The binder covered a largely helical patch near the N-terminus of a DHH family phosphoesterase from Tetragenococcus muriaticus, along with a neighbouring strand and loops. All structures and effects described here were computed, and none came from experiment.

Target sequence: MRYLLSSDLDSYLQMSELVARSEYVTKNIVVAVASQNEIYDNITASKAADTLLSMNDIEAAFVITKQREQEISINARSTGNINVQRIMEKLGGGGHFSNAATQIKDKSVENVRKMLINELKQLNEKE

Starting design, an 82-residue minibinder: MRRRQDRNIIRALLLNLYDFLSEINSDSSEVIKIAFELAKKPVSDSPELKEEFDEILEDFESSDGGGMSKEEFKEYLRSLVR

The two are predicted to dock like this:
């Protein structure tokens, strides 16, 4: 029987909170927004995004967390049908087609959620 | 579609908790029970998610789910999103 370290349990409970806080933007895209009052490390946020991406019919997942004071992070993952690199670049970040991120200073998690939703809706608009 | 979306979230939540707990406890039925208990707090802030979670828990308890293996539980969870 293994011993459970309290930091491992805390990380899994934080991940569970993020999964439960996820919301669909479209039928194939989910966004999870963490509490403004909690600090996450990047590994926990990245694992949460991977977990959300594993959900049935999900093609892209975005996790919004505060990882440092006055800085909000987005961790983005996709299956390969949605270019998350391009979306993160529009918000000042970057990465790879299916694995990208951004950091945004001096915004709340709610402000960053709205910025991300606006970018996601613009990608789906027909004009 | 909202109900199916909520079940998809609940499946992901329970599977994540199950996978973590199964590394420290080989008793699958106990792991399943603890996973449901730990999921109660994360779902509590969303009335819609909580309602769906409570229905799943009631269904699981009434279906005599004790003794499920890891693979049986994963298949049960997959059935929730069909």
């Amino acid at each position: 029987m293994r011993y459970l370290l309290s930091s491992d349990l805390d990380s899994y409970l934080q991940m569970s909170e993020l999964v439960a806080r996820s919301e669909y933007v479209t039928k194939n895209i989910v966004v999870a927004v963490a509490s403004q009052n909690e600090i996450y490390d990047n590994i926990t946020a990245s694992k949460a995004a991977d977990t959300l991406l594993s959900m049935n019919d999900i093609e892209a997942a975005f996790v919004i967390t505060k990882q440092r004071e006055q800085e909000i992070s987005i961790n983005a993952r996709s299956t390969g049908n949605i270019n998350v690199q391009r979306i993160m670049e529009k918000l000042g970040g970057g990465g790879h087609f299916s694995n990208a991120a951004t950091q945004i200073k001096d915004k709340s998690v709610e402000n960053v959620r709205k910025m991300l939703i606006n970018e996601l809706k613009q990608l789906n608009e027909k004009e | 579609m909202r109900r199916r979306q909520d079940r998809n979230i609940i499946r992901a939540l329970l599977l994540n908790l199950y996978d973590f707990l199964s590394e420290i406890n080989s008793d699958s039925s106990e792991v399943i029970k603890i996973a449901f208990e730990l999921a109660k707090k994360p779902v509590s802030d969303s009335p819609e998610l909580k309602e769906e979670f409570d229905e799943i828990l009631e269904d699981f308890e009434s279906s005599d789910g004790g003794g499920m293996s890891k693979e049986e539980f994963k298949e049960y969870l997959r059935s929730l999103v069909r």

The binder's first helix supplied most of the contacts, running from target Asp57, Asn56 and Tyr24 at one end to target Leu9 and Tyr12 at the other. Its second and third helices reached target Ser16, Glu17 and Ala20. Each round mutated the best design so far, called the parent sequence.

## Round 1: Glu23 and Ser63

This round combined p.Glu23Gln in the first helix with p.Ser63Asn in the third. Neither original residue touched the target steadily. The mutant was classified as affinity-neutral in the prediction, and the parent sequence stayed. Gln23 only grazed target Tyr12 and Asn63 made no lasting contact, so these polar exchanges probably lay too far out to matter.

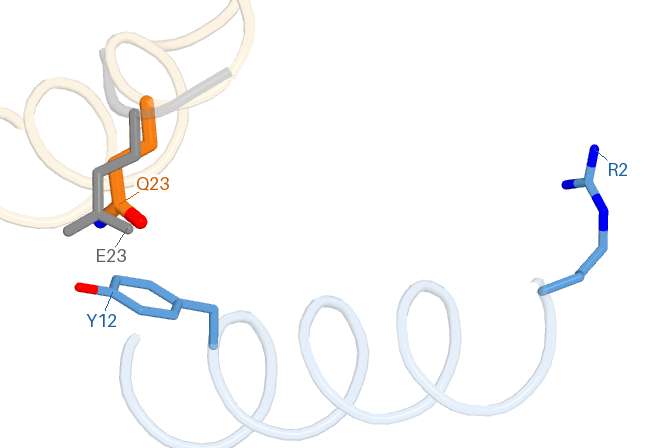
The p.Glu23Gln site with target Arg2 and Tyr12, showing the old side chain in gray, the new one in orange and target residues in blue. In every panel, a dashed line is a polar contact in that particular model; only those that persist from model to model count as bonds in the text.

## Round 2: Leu17 and Glu23

The mutations were p.Leu17Ala and p.Glu23Tyr. Leu17 had brushed target Ser16, while Glu23 had no steady partner. With both changes, the modelled binder appeared to bind about as tightly, and neither was kept. Ala17 brushed target Tyr12, and Tyr23 found no partner. Binder Leu13 gained target Val19 and Ala20, and binder Asn16 gained target Met15, but binder Ile9 lost target Tyr24. The packing seemed to shift without net benefit.

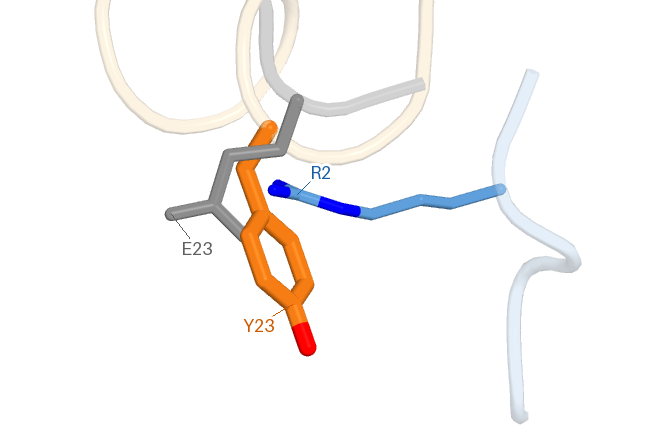
The p.Glu23Tyr site with target Arg2.

## Round 3: Gln5 and Ile9

Next came p.Gln5Tyr and p.Ile9Thr. Both original residues lay against target Tyr24, and Ile9 also met target Val19. Predicted binding suffered severely, and the pair was discarded. The complex could not be modelled reliably, leaving no contacts to interpret. A bulky ring at position 5 or a small polar residue at position 9 might have disturbed the packing around target Tyr24.

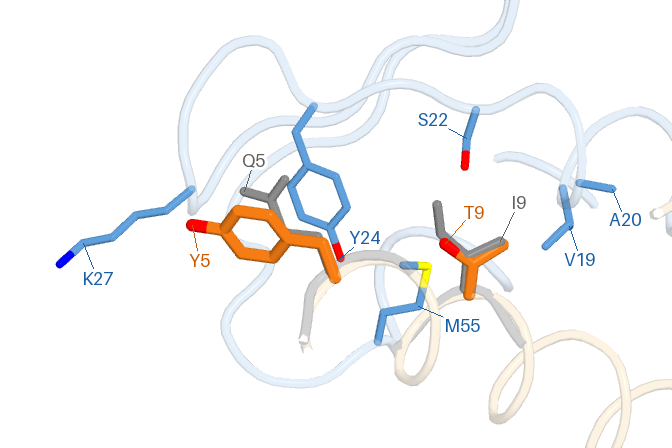
The p.Ile9Thr and p.Gln5Tyr sites with target Val19, Ala20, Ser22, Tyr24, Lys27 and Met55.

## Round 4: Phe20 and Leu49

Here p.Phe20Trp accompanied p.Leu49Met. Phe20 had nestled among target Leu4, Asp8, Leu9 and Tyr12, and Leu49, in the third helix, had covered target Ala20. The mutant was expected to bind less avidly than the parent sequence and was dropped. Trp20 lost target Asp8 and Met49 hardly reached target Ala20, although binder Ile9 picked up that alanine. Either the larger ring or the more flexible methionine could have loosened the fit.

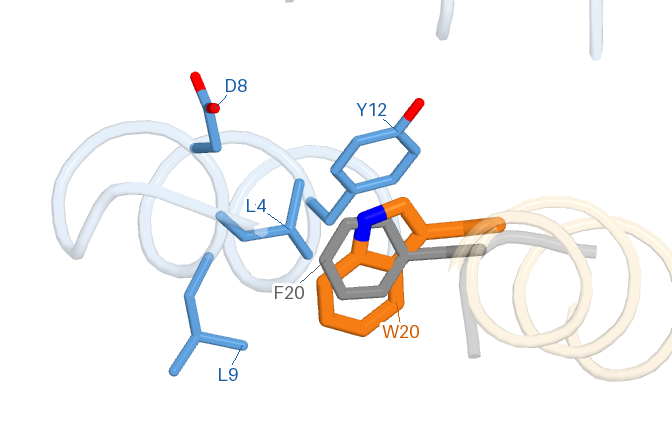
The p.Phe20Trp site with target Leu4, Asp8, Leu9 and Tyr12.

## Round 5: Phe20 and Ile24

The mutation p.Phe20Tyr altered the same ring, while p.Ile24Leu replaced a residue resting on target Leu4. The prediction classed this pair as affinity-neutral, so the parent sequence stood. Tyr20 retained target Asp8, Leu9 and Tyr12 and hydrogen-bonded to the backbone of target Leu5 and Leu9. Leu24 rested on target Leu5, and binder Arg4 lost its salt bridge to target Asp57. That loss, or the cost of taking a hydroxyl out of water, may have offset the new bonds.

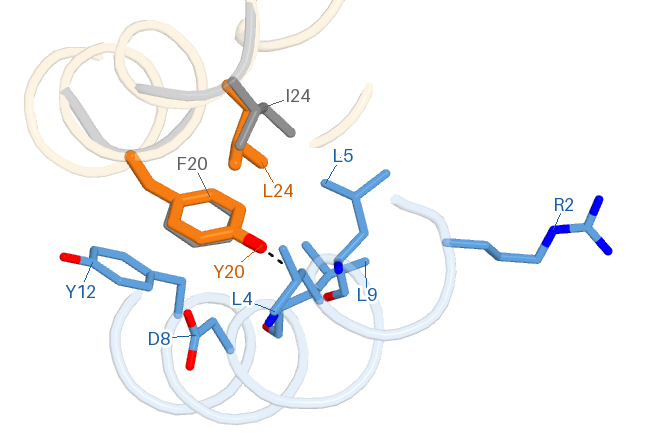
The p.Phe20Tyr and p.Ile24Leu sites with target Arg2, Leu4, Leu5, Asp8, Leu9 and Tyr12.

## Round 6: Leu13

The single mutation p.Leu13Ile changed a first-helix residue that lay against target Ser16. With it, the binder appeared to bind more tightly in the model, and this became the parent sequence. Ile13 contacted target Val19 and Ala20, binder Leu38 reached target Leu13, and binder Asp45 no longer sat near the like-charged target Glu17. Branching closer to the backbone probably suited the small hydrophobic patch and let the neighbouring helix settle.

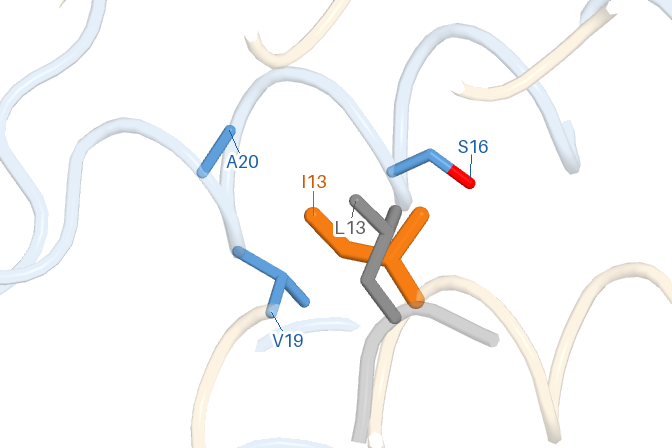
The p.Leu13Ile site with target Ser16, Val19 and Ala20.

## Round 7: Pro42 and Leu49

This round paired p.Pro42Phe with p.Leu49Glu. Pro42, in the second helix, had sat on target Ser16 and Glu17, and Leu49 on target Ala20. Computed binding suffered greatly, and neither mutation was kept. Phe42 added target Leu13 to the proline's contacts, but Glu49 held nothing steadily. Two salt bridges of the parent sequence vanished, from binder Glu23 to target Arg2 and from binder Lys41 to target Glu17. A carboxylate was plausibly a poor cover for alanine, though the large ring may also have contributed.

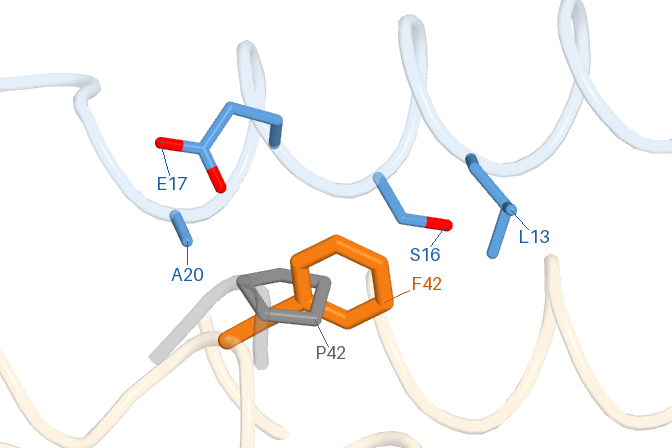
The p.Pro42Phe site with target Leu13, Ser16, Glu17 and Ala20.

## Round 8: Ile9

The mutation p.Ile9Val trimmed one carbon from a residue that now touched only target Val19. The mutant was expected to bind much as the parent sequence did and was not adopted. Val9 kept target Val19 and added target Met55, so the shorter chain apparently sufficed. The salt bridge from binder Glu23 to target Arg2 disappeared without evident cost.

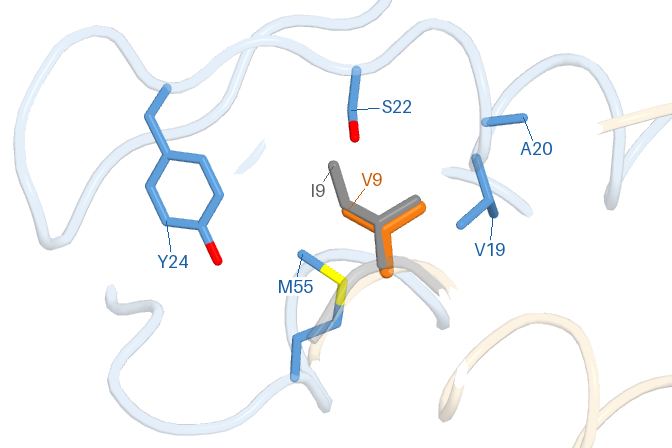
The p.Ile9Val site with target Val19, Ala20, Ser22, Tyr24 and Met55.

## Round 9: Asn8

With p.Asn8His, a ring replaced an amide that lay against target Met55 and Asn56 and hydrogen-bonded to target Tyr24 and the Asn56 backbone. The computed classification was affinity-reducing, and Asn8 stayed. His8 retained only the packing against target Asn56. Binder Asn16 traded target Tyr12 for a hydrogen bond to target Thr51, and the bridge to target Arg2 was lost. Histidine probably could not reproduce the geometry of the amide's two bonds.

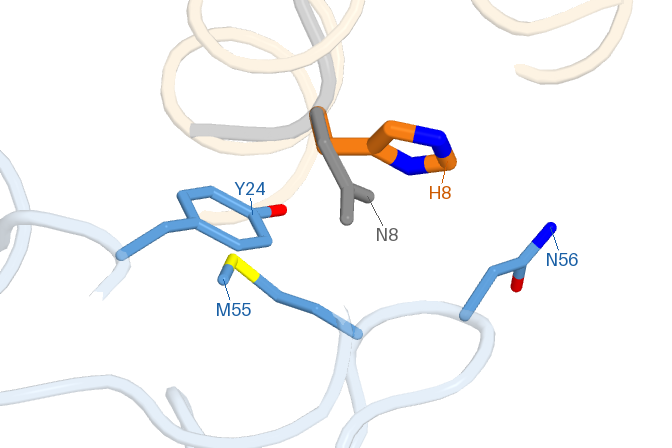
The p.Asn8His site with target Tyr24, Met55 and Asn56.

## Round 10: Asn8 and Pro42

The mutation p.Asn8Leu replaced that same hydrogen-bonding amide, while p.Pro42Lys replaced the proline over target Ser16 and Glu17. With both, the binder was predicted to bind far less tightly, and the pair was discarded. No dependable bound arrangement emerged. Leucine's side chain cannot form hydrogen bonds, which would fit the histidine result, but the lysine's share remained unknown.

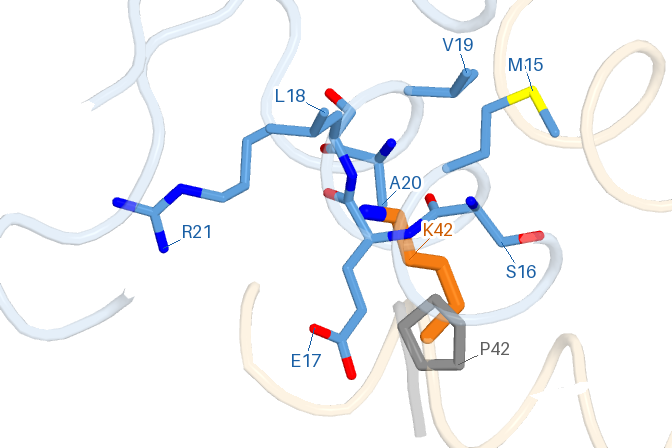
The p.Pro42Lys site, with the variant laid onto the earlier design's pose, beside target residues Met15 through Arg21.

## Round 11: Ile13 and Glu23

The reversion p.Ile13Leu came with p.Glu23Gln. Ile13 had covered target Val19 and Ala20, and Glu23 had formed a salt bridge with target Arg2. Predicted binding suffered, so the parent sequence stood. Leu13 returned to target Ser16, binder Leu38 lost target Leu13, and Gln23 merely skimmed target Tyr12. The reversion was the likelier cause, since it undid round 6 and the bridge had seemed dispensable in round 8.

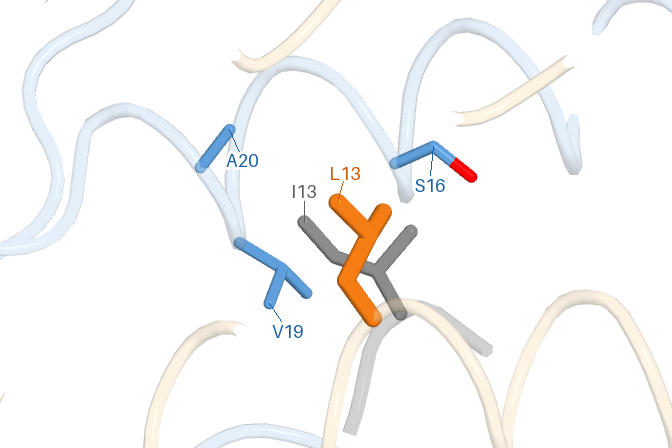
The p.Ile13Leu site with target Ser16, Val19 and Ala20.

## Round 12: Ile9 and Pro42

This round joined p.Ile9Lys, at the contact with target Val19, to p.Pro42Val, over target Ser16 and Glu17. The mutant was expected to bind more avidly than the parent sequence and replaced it. Lys9 lay along target Val19 and Tyr24 and hydrogen-bonded to the backbone of target Ser22. Val42 kept the proline's partners, and binder Ile13 added target Ser16, although the bridges to target Arg2 and Glu17 were lost. Lysine can pack with its stem and bond with its tip, while valine restores a backbone NH to the helix. Either could have helped.

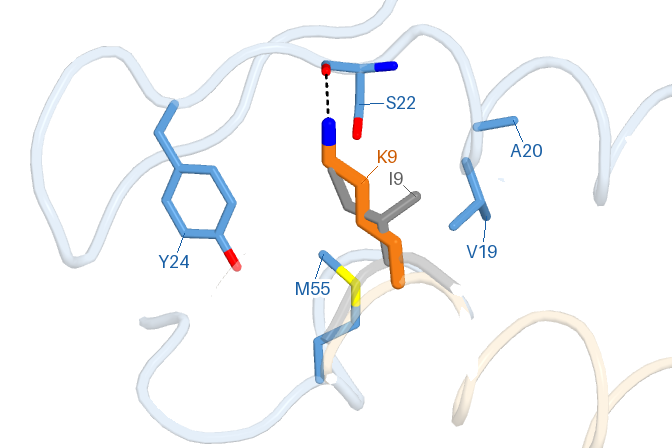
The p.Ile9Lys site with target Val19, Ala20, Ser22, Tyr24 and Met55.

## Round 13: Arg11 and Asn16

The first helix received p.Arg11Lys and p.Asn16Leu. Arg11 had grazed target Ser54 and Asn56, while Asn16 had touched target Tyr12 and hydrogen-bonded to target Ser16. The prediction classed the pair as affinity-enhancing, and both were carried forward. Lys11 hydrogen-bonded to target Asn56, and Leu16 lay against target Tyr12 and Met15. Leucine plausibly suited those hydrophobic neighbours better than an amide, but its effect could not be separated from the lysine's.

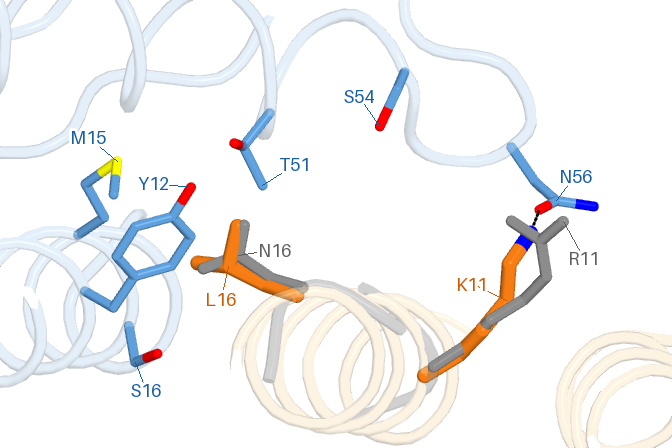
The p.Asn16Leu and p.Arg11Lys sites with target Tyr12, Met15, Ser16, Thr51, Ser54 and Asn56.

## Round 14: Leu16

The mutation p.Leu16Tyr put an aromatic ring where leucine had met target Tyr12 and Met15. With it, the modelled binder appeared to bind less tightly, and Leu16 was retained. Tyr16 touched the same two residues, so the contacts did not explain the decline. The rigid ring may simply have fitted less well.

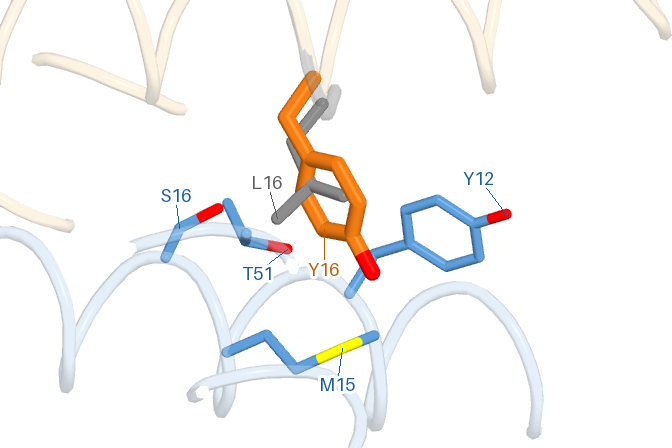
The p.Leu16Tyr site with target Tyr12, Met15, Ser16 and Thr51.

## Round 15: Val42

The mutation p.Val42Thr exchanged a methyl for a hydroxyl over target Ser16 and Glu17. Computed binding was essentially unaffected, and Val42 stayed. Thr42 kept only target Ser16. Since the two side chains have similar shapes, compactness may have mattered more here than polarity.

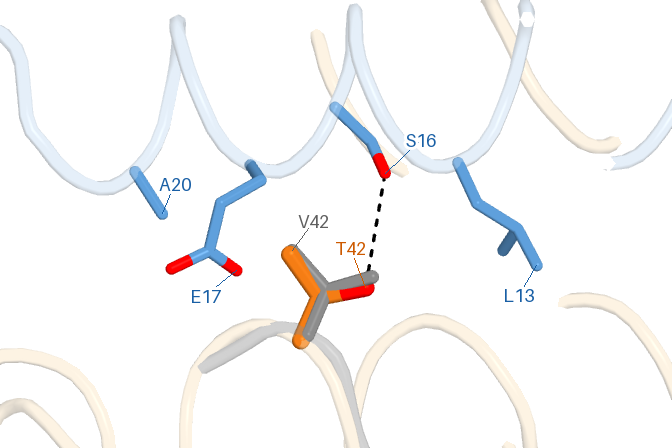
The p.Val42Thr site with target Leu13, Ser16, Glu17 and Ala20.

## Round 16: Lys9

With p.Lys9Val, a short side chain replaced one that reached target Val19, Tyr24 and the Ser22 backbone. The mutant was expected to bind about as avidly as the parent sequence, which was retained. Val9 touched only target Val19, while the contact with target Ser16 passed from binder Ile13 to binder Leu16. The lysine's hydrogen bond therefore seemed dispensable, suggesting indirectly that Val42 had contributed in round 12.

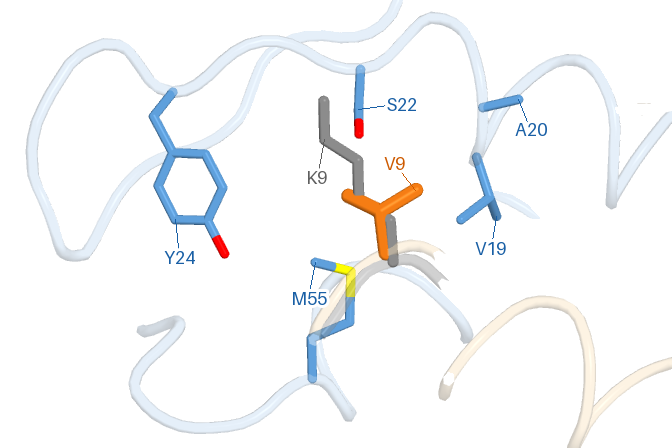
The p.Lys9Val site with target Val19, Ala20, Ser22, Tyr24 and Met55.

## What the target wanted

The best design came from round 13 and carried p.Ile9Lys, p.Arg11Lys, p.Leu13Ile, p.Asn16Leu and p.Pro42Val. It was predicted to bind far better than the start, with a confidently modelled interface.

Final design: MRRRQDRNKIKAILLLLYDFLSEINSDSSEVIKIAFELAKKVVSDSPELKEEFDEILEDFESSDGGGMSKEEFKEYLRSLVR

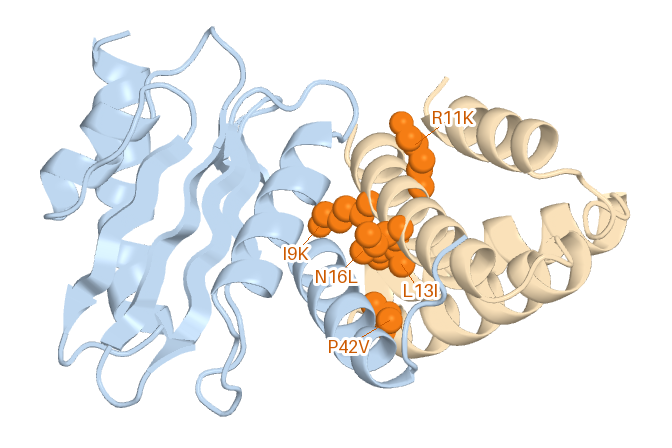
The whole final complex, with the target in pale blue, the binder in pale orange and side chains that differ from the start as orange spheres.

The predictions favored medium-sized aliphatic residues against the target's helical face: binder Ile13 on target Ser16, Val19 and Ala20, and binder Leu16 on target Tyr12 and Met15. Beside these, binder position 20 accepted phenylalanine or tyrosine against target Asp8, Leu9 and Tyr12. Compact valine or threonine suited binder position 42, and the best design kept Leu49 over target Ala20.

At the polar end, the predictions favored binder Asn8, bonded to target Tyr24 and the Asn56 backbone. Binder Lys11 and Arg4 flanked it, engaging target Asn56 and Asp57, although neither was tested alone. Binder position 9 accepted isoleucine, valine or lysine, all of which touched target Val19, and positions 17, 23 and 63 appeared to offer little.

The clearest things to avoid were histidine at binder position 8, leucine at 13 and tyrosine at 16. Tyr5 with Thr9, Trp20 with Met49, Phe42 with Glu49, and Leu8 with Lys42 were also disfavored, but were tested only as pairs. Overall, the modelled interface seemed to reward well-fitted side chains more than extra bulk or peripheral salt bridges.